The target is a bacterial transcriptional repressor PaaX-like central Cas2-like domain-containing protein.

Target sequence, possibly a single domain of the protein: MTLRLTKSGERKVFEIYVNDLKINKPKEWDKNWRILIFDIPVKLNSARTALRRKVKDLGFYQFQGSVWFYPYPCEDEILTIAEFFKVSEYIEVITANKILHEEELRKYFKL

Starting nanobody, numbered sequentially along the chain: QVKLEESGGGLVQAGGSLRLSCAASGRTSSIHIVGWFRQTPGKERELVAAIFRRSGTTHYADSVKGRFTISRDNAKSTVYLQMNSLKPEDTAVYYCAAKRRGVMSLYWGPGTQVTVSS

This is the structural model for those sequences.
Amino acid sequence: MTLRLTKSGERKVFEIYVNDLKINKPKEWDKNWRILIFDIPVKLNSARTALRRKVKDLGFYQFQGSVWFYPYPCEDEILTIAEFFKVSEYIEVITANKILHEEELRKYFKL
Amino acid sequence: QVKLEESGGGLVQAGGSLRLSCAASGRTSSIHIVGWFRQTPGKERELVAAIFRRSGTTHYADSVKGRFTISRDNAKSTVYLQMNSLKPEDTAVYYCAAKRRGVMSLYWGPGTQVTVSS
Repeated sequence: MTLRLTKSGERKVFEIYVNDLKINKPKEWDKNWRILIFDIPVKLNSARTALRRKVKDLGFYQFQGSVWFYPYPCEDEILTIAEFFKVSEYIEVITANKILHEEELRKYFKL
Repeated sequence: QVKLEESGGGLVQAGGSLRLSCAASGRTSSIHIVGWFRQTPGKERELVAAIFRRSGTTHYADSVKGRFTISRDNAKSTVYLQMNSLKPEDTAVYYCAAKRRGVMSLYWGPGTQVTVSS
């Protein structure tokens, strides 16, 4: 038997995930960086503010208002948050093995 | 396209343990979150635990923290729920659910009964 929640019930389930979300930190860093970038339209400013607040609370390093760095795998967590705020089409997560300011970020993340 | 099959339910005495399994088949590559939900008659389905397949990030309902553990074996496309120190109030139908990237709706398994006797 396959059961479906209504759209409002499924959104309520998402709210639980987003509110309690903590990104898993692996024992060893894979030496890659995850860079969250976004360009969210002005008409969605409340969603943009909510995304930035959540990302800051998750411990991302803010390089610019819409450019944030993290050392650990987080693409699916970020996508889930962006889907909840209905801004997933305006975000990207880039994985890079080298960044210009690596020494500063390693110090910030104690790596 | 995605089919979920739960197993491991049954009858157990209070204080006992059960291990539920959720095997996914079909187009599983886009599934990024798998969760366990439970439902008692007359009540809404509630989240018990969830896991992000790639990162291993987990979530637990407050009522099960410290007693239940969710884990995954990505090679087998299987997610487990280890349920320890079971209580009569854990009695419910347990459902596996999977979320695909970009899709808000969930894929659901048929459910498995867990009954905890006092």

Every structure and outcome below is a computed prediction, and none is a laboratory measurement.

## Mutant 1: position 101

The first edit puts asparagine in place of Arg101 in the binder's CDR3, and predicted affinity falls sharply. Arginine forms a salt bridge with the target's Asp76 and packs against its Leu79, whereas asparagine keeps only the packing. The binder's Trp108 also loses hold of target Leu3. A short, neutral side chain seems a poor substitute beside this acidic surface, and the starting design remains the incumbent, the best so far.

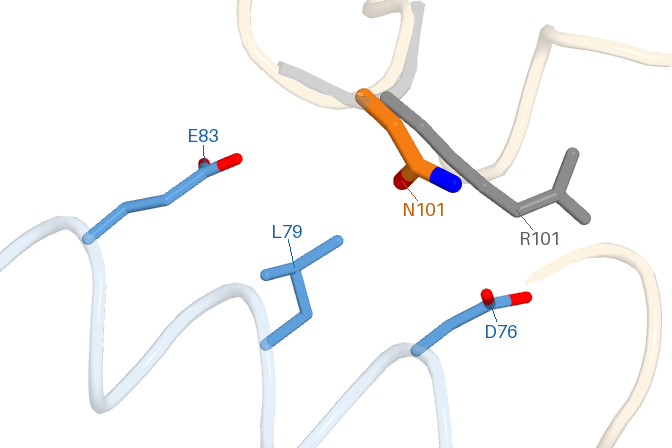
Asparagine (orange) in place of Arg101 (gray), with target Asp76, Leu79 and Glu83 (blue). In every panel, a dashed line is a polar contact in that particular model; the description keeps to bonds found in a majority of the models.

## Mutant 2: position 101

Given valine in place of Arg101, the mutant is expected to bind far more weakly than the incumbent. Valine also rests on target Leu79 and cannot pair with Asp76. Since polar and hydrophobic replacements fare alike, arginine's charge and reach probably matter more than the packing. The edit is dropped.

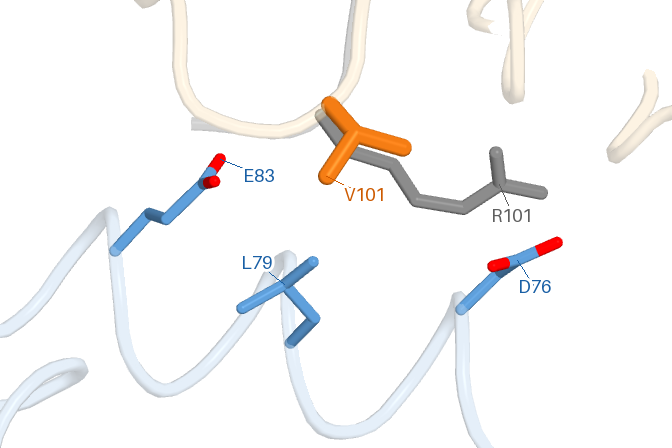
Valine in place of Arg101, with target Asp76, Leu79 and Glu83.

## Mutant 3: position 56

With glutamine in place of Gly56 in CDR2, the modelled grip is weaker. Both residues only graze target Asn24. The binder's Thr57 gains packing on target Ile23, while Trp108 loses its contacts with Leu3. The loop may prefer glycine's backbone freedom, though the local contacts offer no clear explanation. Glycine stays.

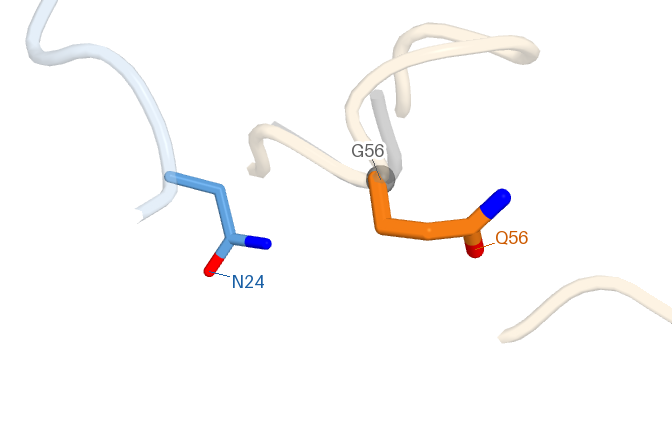
Glutamine in place of Gly56, beside target Asn24.

## Mutant 4: position 32

Glycine in place of His32 in CDR1 brings a large drop in predicted affinity. Histidine packs on and hydrogen-bonds to target Asp76, while glycine merely brushes Tyr17 in a shifted pose. The binder's Phe52 leaves target Asp76, Glu77 and Thr80 for Tyr17, and its His59 gains a hydrogen bond to Asp20. His32 appears to hold the binder in register on the Asp76 helix, and it is retained.

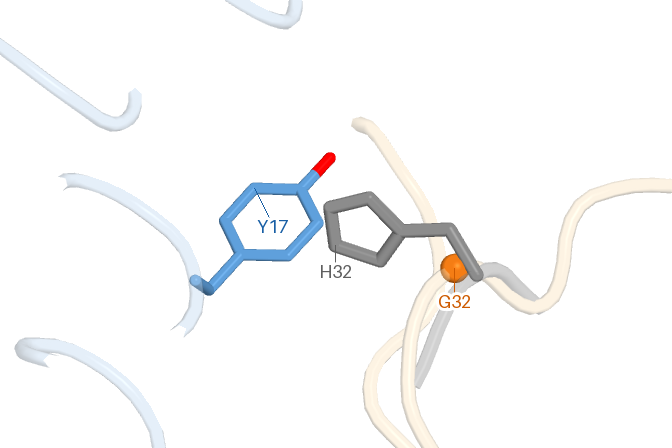
Glycine in place of His32, near target Tyr17, with the old binder laid onto the new pose.

## Mutant 5: position 54

Given lysine in place of Arg54 in CDR2, the mutant is expected to fall short of the incumbent. The salt bridge to target Asp76 dwindles to a marginal contact, and the binder's Trp108 again lets go of Leu3. Charge is conserved, which suggests that arginine's longer reach and forked guanidinium group also count. Arginine stays.

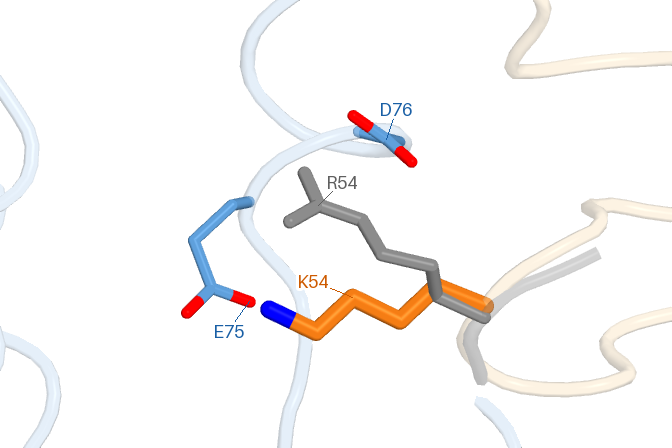
Lysine in place of Arg54, with target Glu75 and Asp76.

## Mutant 6: position 50

With serine in place of Ala50 in CDR2, the binder is predicted to hold the target more tightly. Alanine packs on target Tyr17, whereas serine touches it only lightly and the binder's Phe52 now packs there. A small hydroxyl-bearing residue could suit the polar edge of a tyrosine, but these contacts do not establish the cause. This mutant becomes the incumbent, and Ser50 is carried forward.

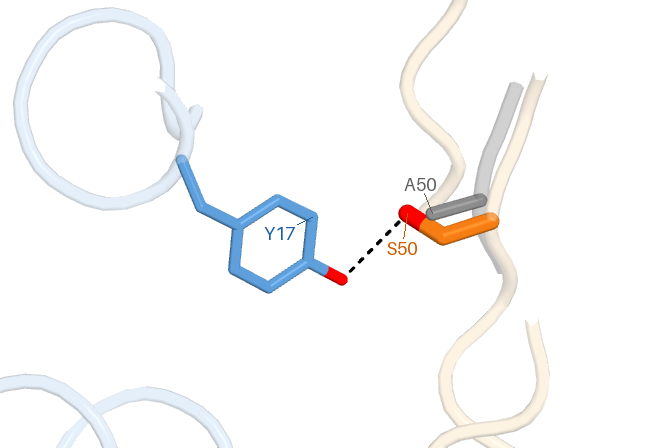
Serine in place of Ala50, beside target Tyr17.

## Mutant 7: position 32

Glutamate in place of His32 lowers predicted affinity steeply. The contacts with target Asp76 vanish, and glutamate lies against Tyr17 in a shifted pose. The binder's Ile33, Phe37 and Leu47 meet target Val13, Gly9 and Lys12, respectively, while its Arg45 leaves Leu3 and Leu5 and its Phe52 leaves Asp76. Repulsion between the acids may contribute, but glycine also displaces the binder, so losing histidine's anchorage is the likelier common cause. The incumbent stands.

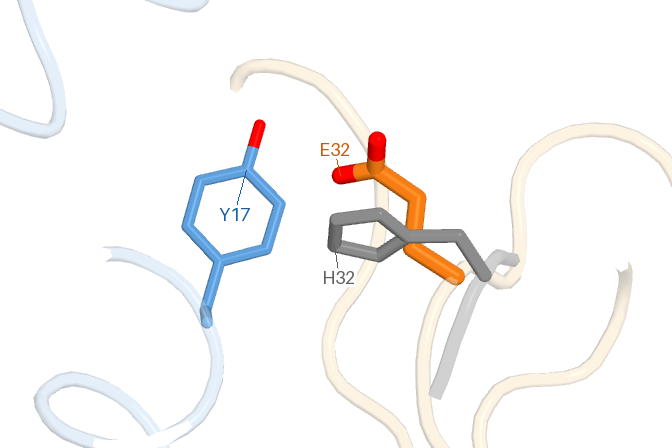
Glutamate in place of His32, near target Tyr17, with the old binder laid onto the new pose.

## Mutant 8: position 57

Given tyrosine in place of Thr57 in CDR2, the mutant is expected to bind much less well than the incumbent. Threonine hydrogen-bonds to the backbone of target Asn24 and to Glu77, on which it also packs. The tyrosine mutant cannot be placed reliably, so its contacts are unknown. The long phenolic side chain may not fit between the target's loop and helix, and the edit is discarded.

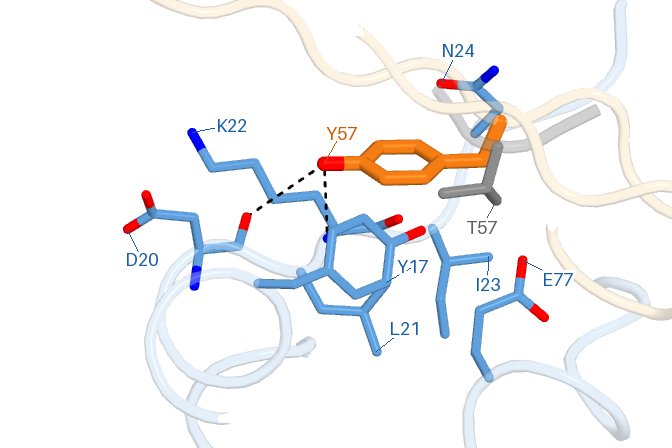
Tyrosine in place of Thr57, with target Tyr17, Asp20 to Asn24, and Glu77.

## Mutant 9: position 105

With lysine in place of Ser105 in CDR3, the modelled grip is about the same. Serine skims target Arg4 and Glu10, and lysine skims Glu10 and Phe14 without forming a salt bridge. The binder's Arg45 and Tyr95 lose their packing on target Leu3, and its Leu106 loses a backbone hydrogen bond to Glu10, at no evident net cost. The position seems peripheral, and the incumbent keeps serine.

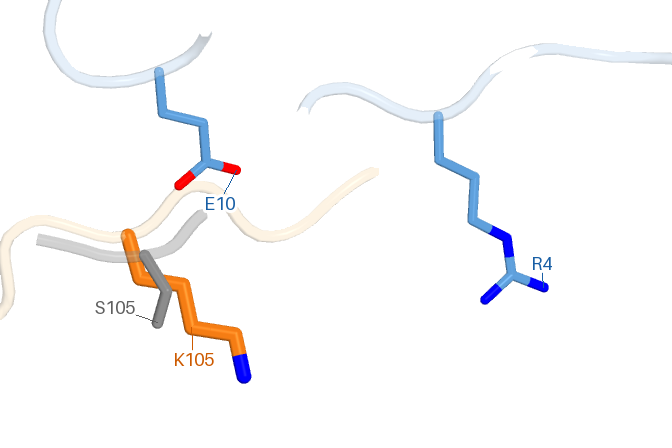
Lysine in place of Ser105, with target Arg4 and Glu10.

## Mutant 10: position 52

Leucine in place of Phe52 in CDR2 greatly reduces predicted affinity. Phenylalanine lies among target Tyr17, Leu21, Asp76, Glu77 and Thr80, spanning two helices, and with leucine no dependable pose emerges. Hydrophobicity alone appears insufficient, perhaps because leucine lacks the ring's broad, flat surface. Phe52 is kept.

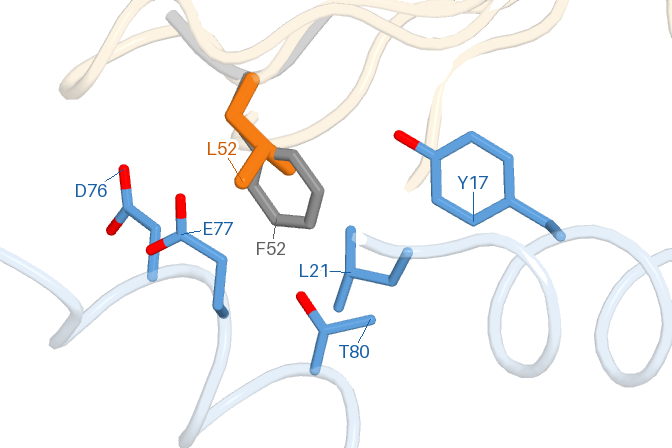
Leucine in place of Phe52, with target Tyr17, Leu21, Asp76, Glu77 and Thr80.

## Mutant 11: position 57

Given alanine in place of Thr57, the mutant is expected to trail the incumbent by a wide margin. Both of threonine's hydrogen bonds disappear, leaving glancing contacts with target Lys22, Asn24 and Glu77. The binder's Trp108 also comes away from target Leu3 and Arg4. Together with the tyrosine result, this suggests that the site needs a hydrogen-bonding side chain of limited size. The edit is not kept.

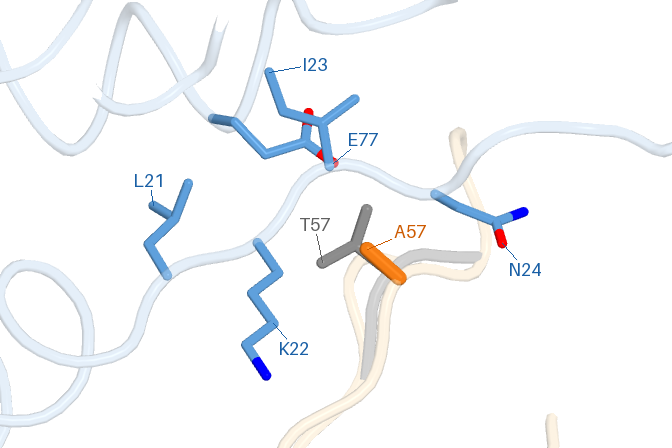
Alanine in place of Thr57, with target Leu21 to Asn24, and Glu77.

## Mutant 12: position 57

With histidine in place of Thr57, the binder is predicted to grip better. Histidine gives up the hydrogen bond to the backbone of target Asn24, but keeps one to Glu77 and packs on Asn24 and Pro73. Nearby, the binder's His32 gains hydrogen bonds to target Thr80 and the Asp76 backbone, and its Ser55 gains a backbone hydrogen bond to Asp76. In exchange, Phe52 leaves target Tyr17 and Thr80, and Arg45 leaves Leu5.

The imidazole plausibly fills more space than threonine and bonds where alanine cannot, while remaining more compact than tyrosine. This mutant, carrying Ser50 and His57, becomes the incumbent.

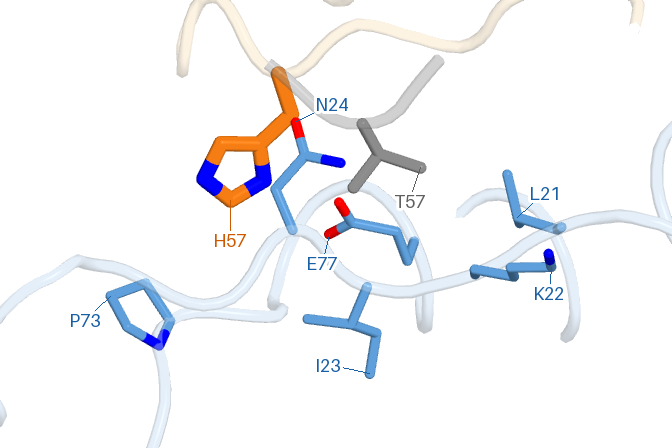
Histidine in place of Thr57, with target Leu21 to Asn24, Pro73 and Glu77.

## Mutant 13: position 52

Histidine in place of Phe52 causes a large loss of predicted affinity. In the incumbent, phenylalanine packs on target Leu21, Asp76 and Glu77, but the mutant has no trustworthy placement. Leucine offers hydrophobicity and histidine a ring, yet neither suffices, implying that the site favors a large, nonpolar aromatic group. The incumbent is unchanged.

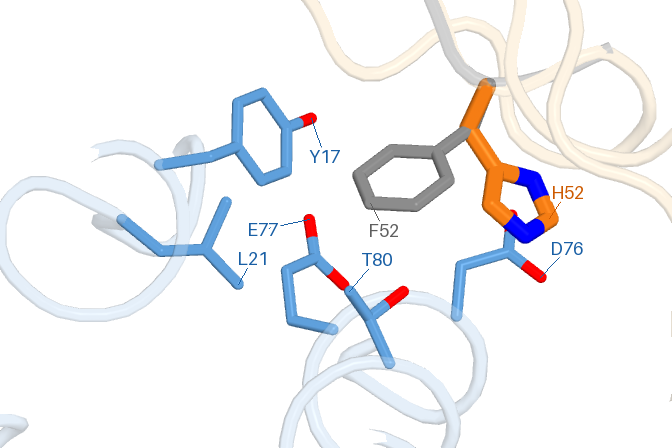
Histidine in place of Phe52, with target Tyr17, Leu21, Asp76, Glu77 and Thr80, the mutant laid onto the earlier design's pose.

## Mutant 14: position 50

Given tryptophan in place of Ser50, the mutant is expected to bind less well than the incumbent, whose serine now both packs on and hydrogen-bonds to target Tyr17. Tryptophan trades that bond for additional packing on Leu21. The binder's His32, Phe37 and Phe52 also gain packing on target Leu79, Tyr17 and Thr80, respectively. The added contact does not compensate, so a small polar residue probably suits Tyr17 better than bulk does. Serine stays.

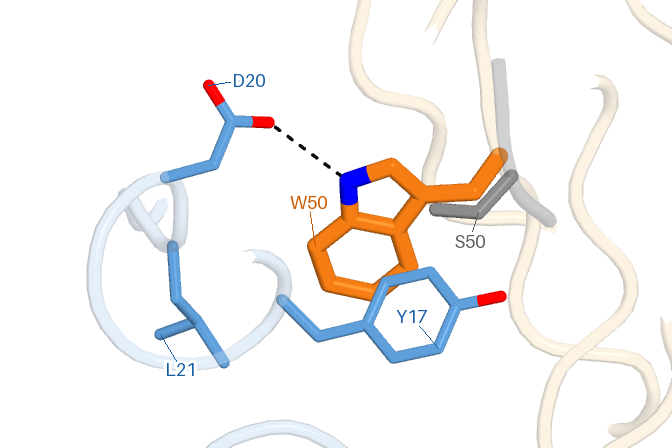
Tryptophan in place of Ser50, with target Tyr17, Asp20 and Leu21.

## Mutant 15: position 33

With serine in place of Ile33 in CDR1, the modelled grip loosens. Isoleucine bridges target Tyr17 and Thr80, whereas serine makes no persistent contact. The binder's Phe52 regains Thr80, but its Leu106 loses the backbone hydrogen bond to Glu10. The space between the helices seems to need a hydrophobic filler, and isoleucine is retained.

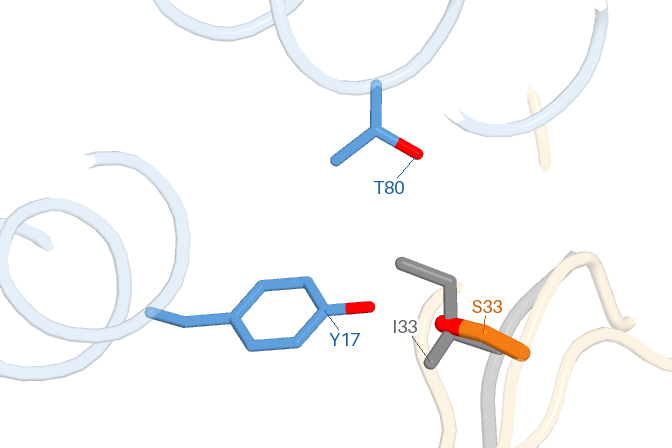
Serine in place of Ile33, with target Tyr17 and Thr80.

## Mutant 16: position 54

Isoleucine in place of Arg54 weakens predicted binding markedly. The incumbent's arginine forms salt bridges with both Glu75 and Asp76 of the target, while isoleucine scarcely reaches Asp76. Neighboring contacts rearrange: the binder's His32 exchanges its bonds to Thr80 and the Asp76 backbone for one to the Asp76 side chain, and its Leu47 leaves Tyr17. Lysine's milder penalty, albeit in an earlier incumbent, suggests that positive charge helps here and guanidinium helps more. The edit is dropped.

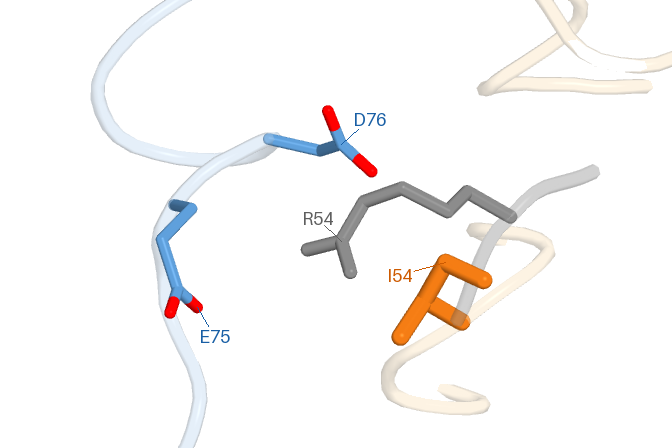
Isoleucine in place of Arg54, with target Glu75 and Asp76.

## Mutant 17: position 55

Given alanine in place of Ser55 in CDR2, the mutant is expected to bind more weakly than the incumbent. Serine hydrogen-bonds to target Asp76 through both backbone and side chain, and alanine retains only a faint contact. The binder's His32 picks up Leu79 and a bond to the Asp76 side chain but loses its bond to Thr80. The hydroxyl probably helps secure the loop against Asp76, and serine stays.

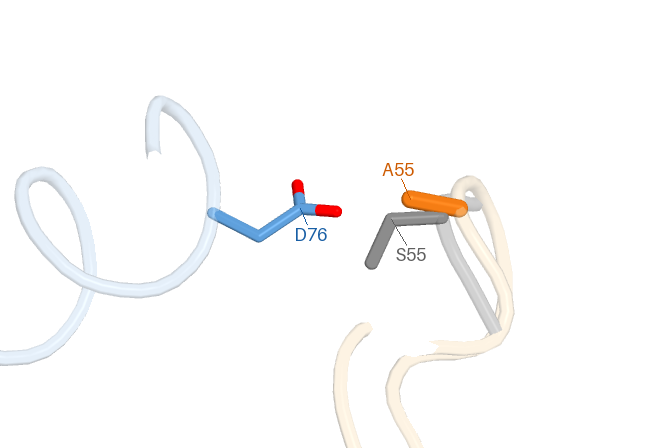
Alanine in place of Ser55, beside target Asp76.

## What the target favors

The best design overall is mutant 12, with serine in place of Ala50 and histidine in place of Thr57. It is predicted to bind better than the starting nanobody, through a confidently modelled interface.

Final sequence: QVKLEESGGGLVQAGGSLRLSCAASGRTSSIHIVGWFRQTPGKERELVASIFRRSGHTHYADSVKGRFTISRDNAKSTVYLQMNSLKPEDTAVYYCAAKRRGVMSLYWGPGTQVTVSS

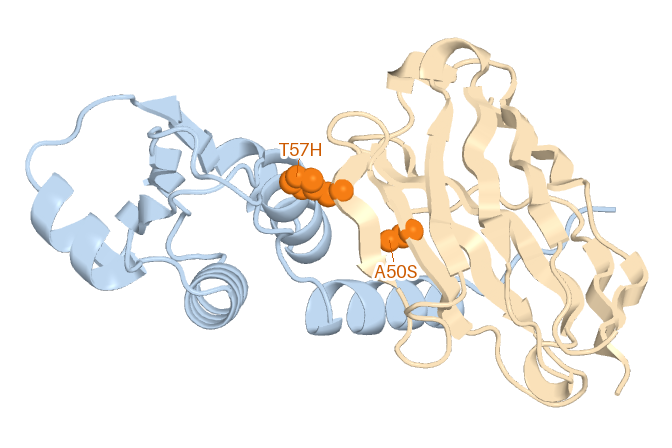
The whole final complex, with the target in pale blue, the binder in pale orange and the side chains that differ from the start as orange spheres.

The predictions favor a binder that meets the target's acidic helix, from Glu75 to Glu83, with positive charges and hydrogen-bond donors. The binder's His32, Arg54 and Ser55 converge on Asp76, and a compact polar ring at position 57 reaches Glu77. Arg101 is also preferred, although in the final model it only packs on Leu79, leaving the role of its charge uncertain.

Between that helix and the target's Tyr17 and Leu21, the models favor a hydrophobic Ile33, a nonpolar aromatic Phe52 and a small, polar Ser50. The binder's Lys99 and Gly102 engage target Glu83, its Met104 packs on Phe14 and Phe84, and its framework covers Leu3, Leu5 and Val13, but no mutant tests those positions directly.

The predictions argue against removing either arginine, replacing His32 with glycine or an acid, shrinking Ile33 or Phe52, and stripping the hydrogen-bonding groups from positions 55 and 57. They likewise disfavor bulk such as tryptophan at 50, glutamine at 56 or tyrosine at 57, whereas position 105 tolerates lysine without apparent benefit.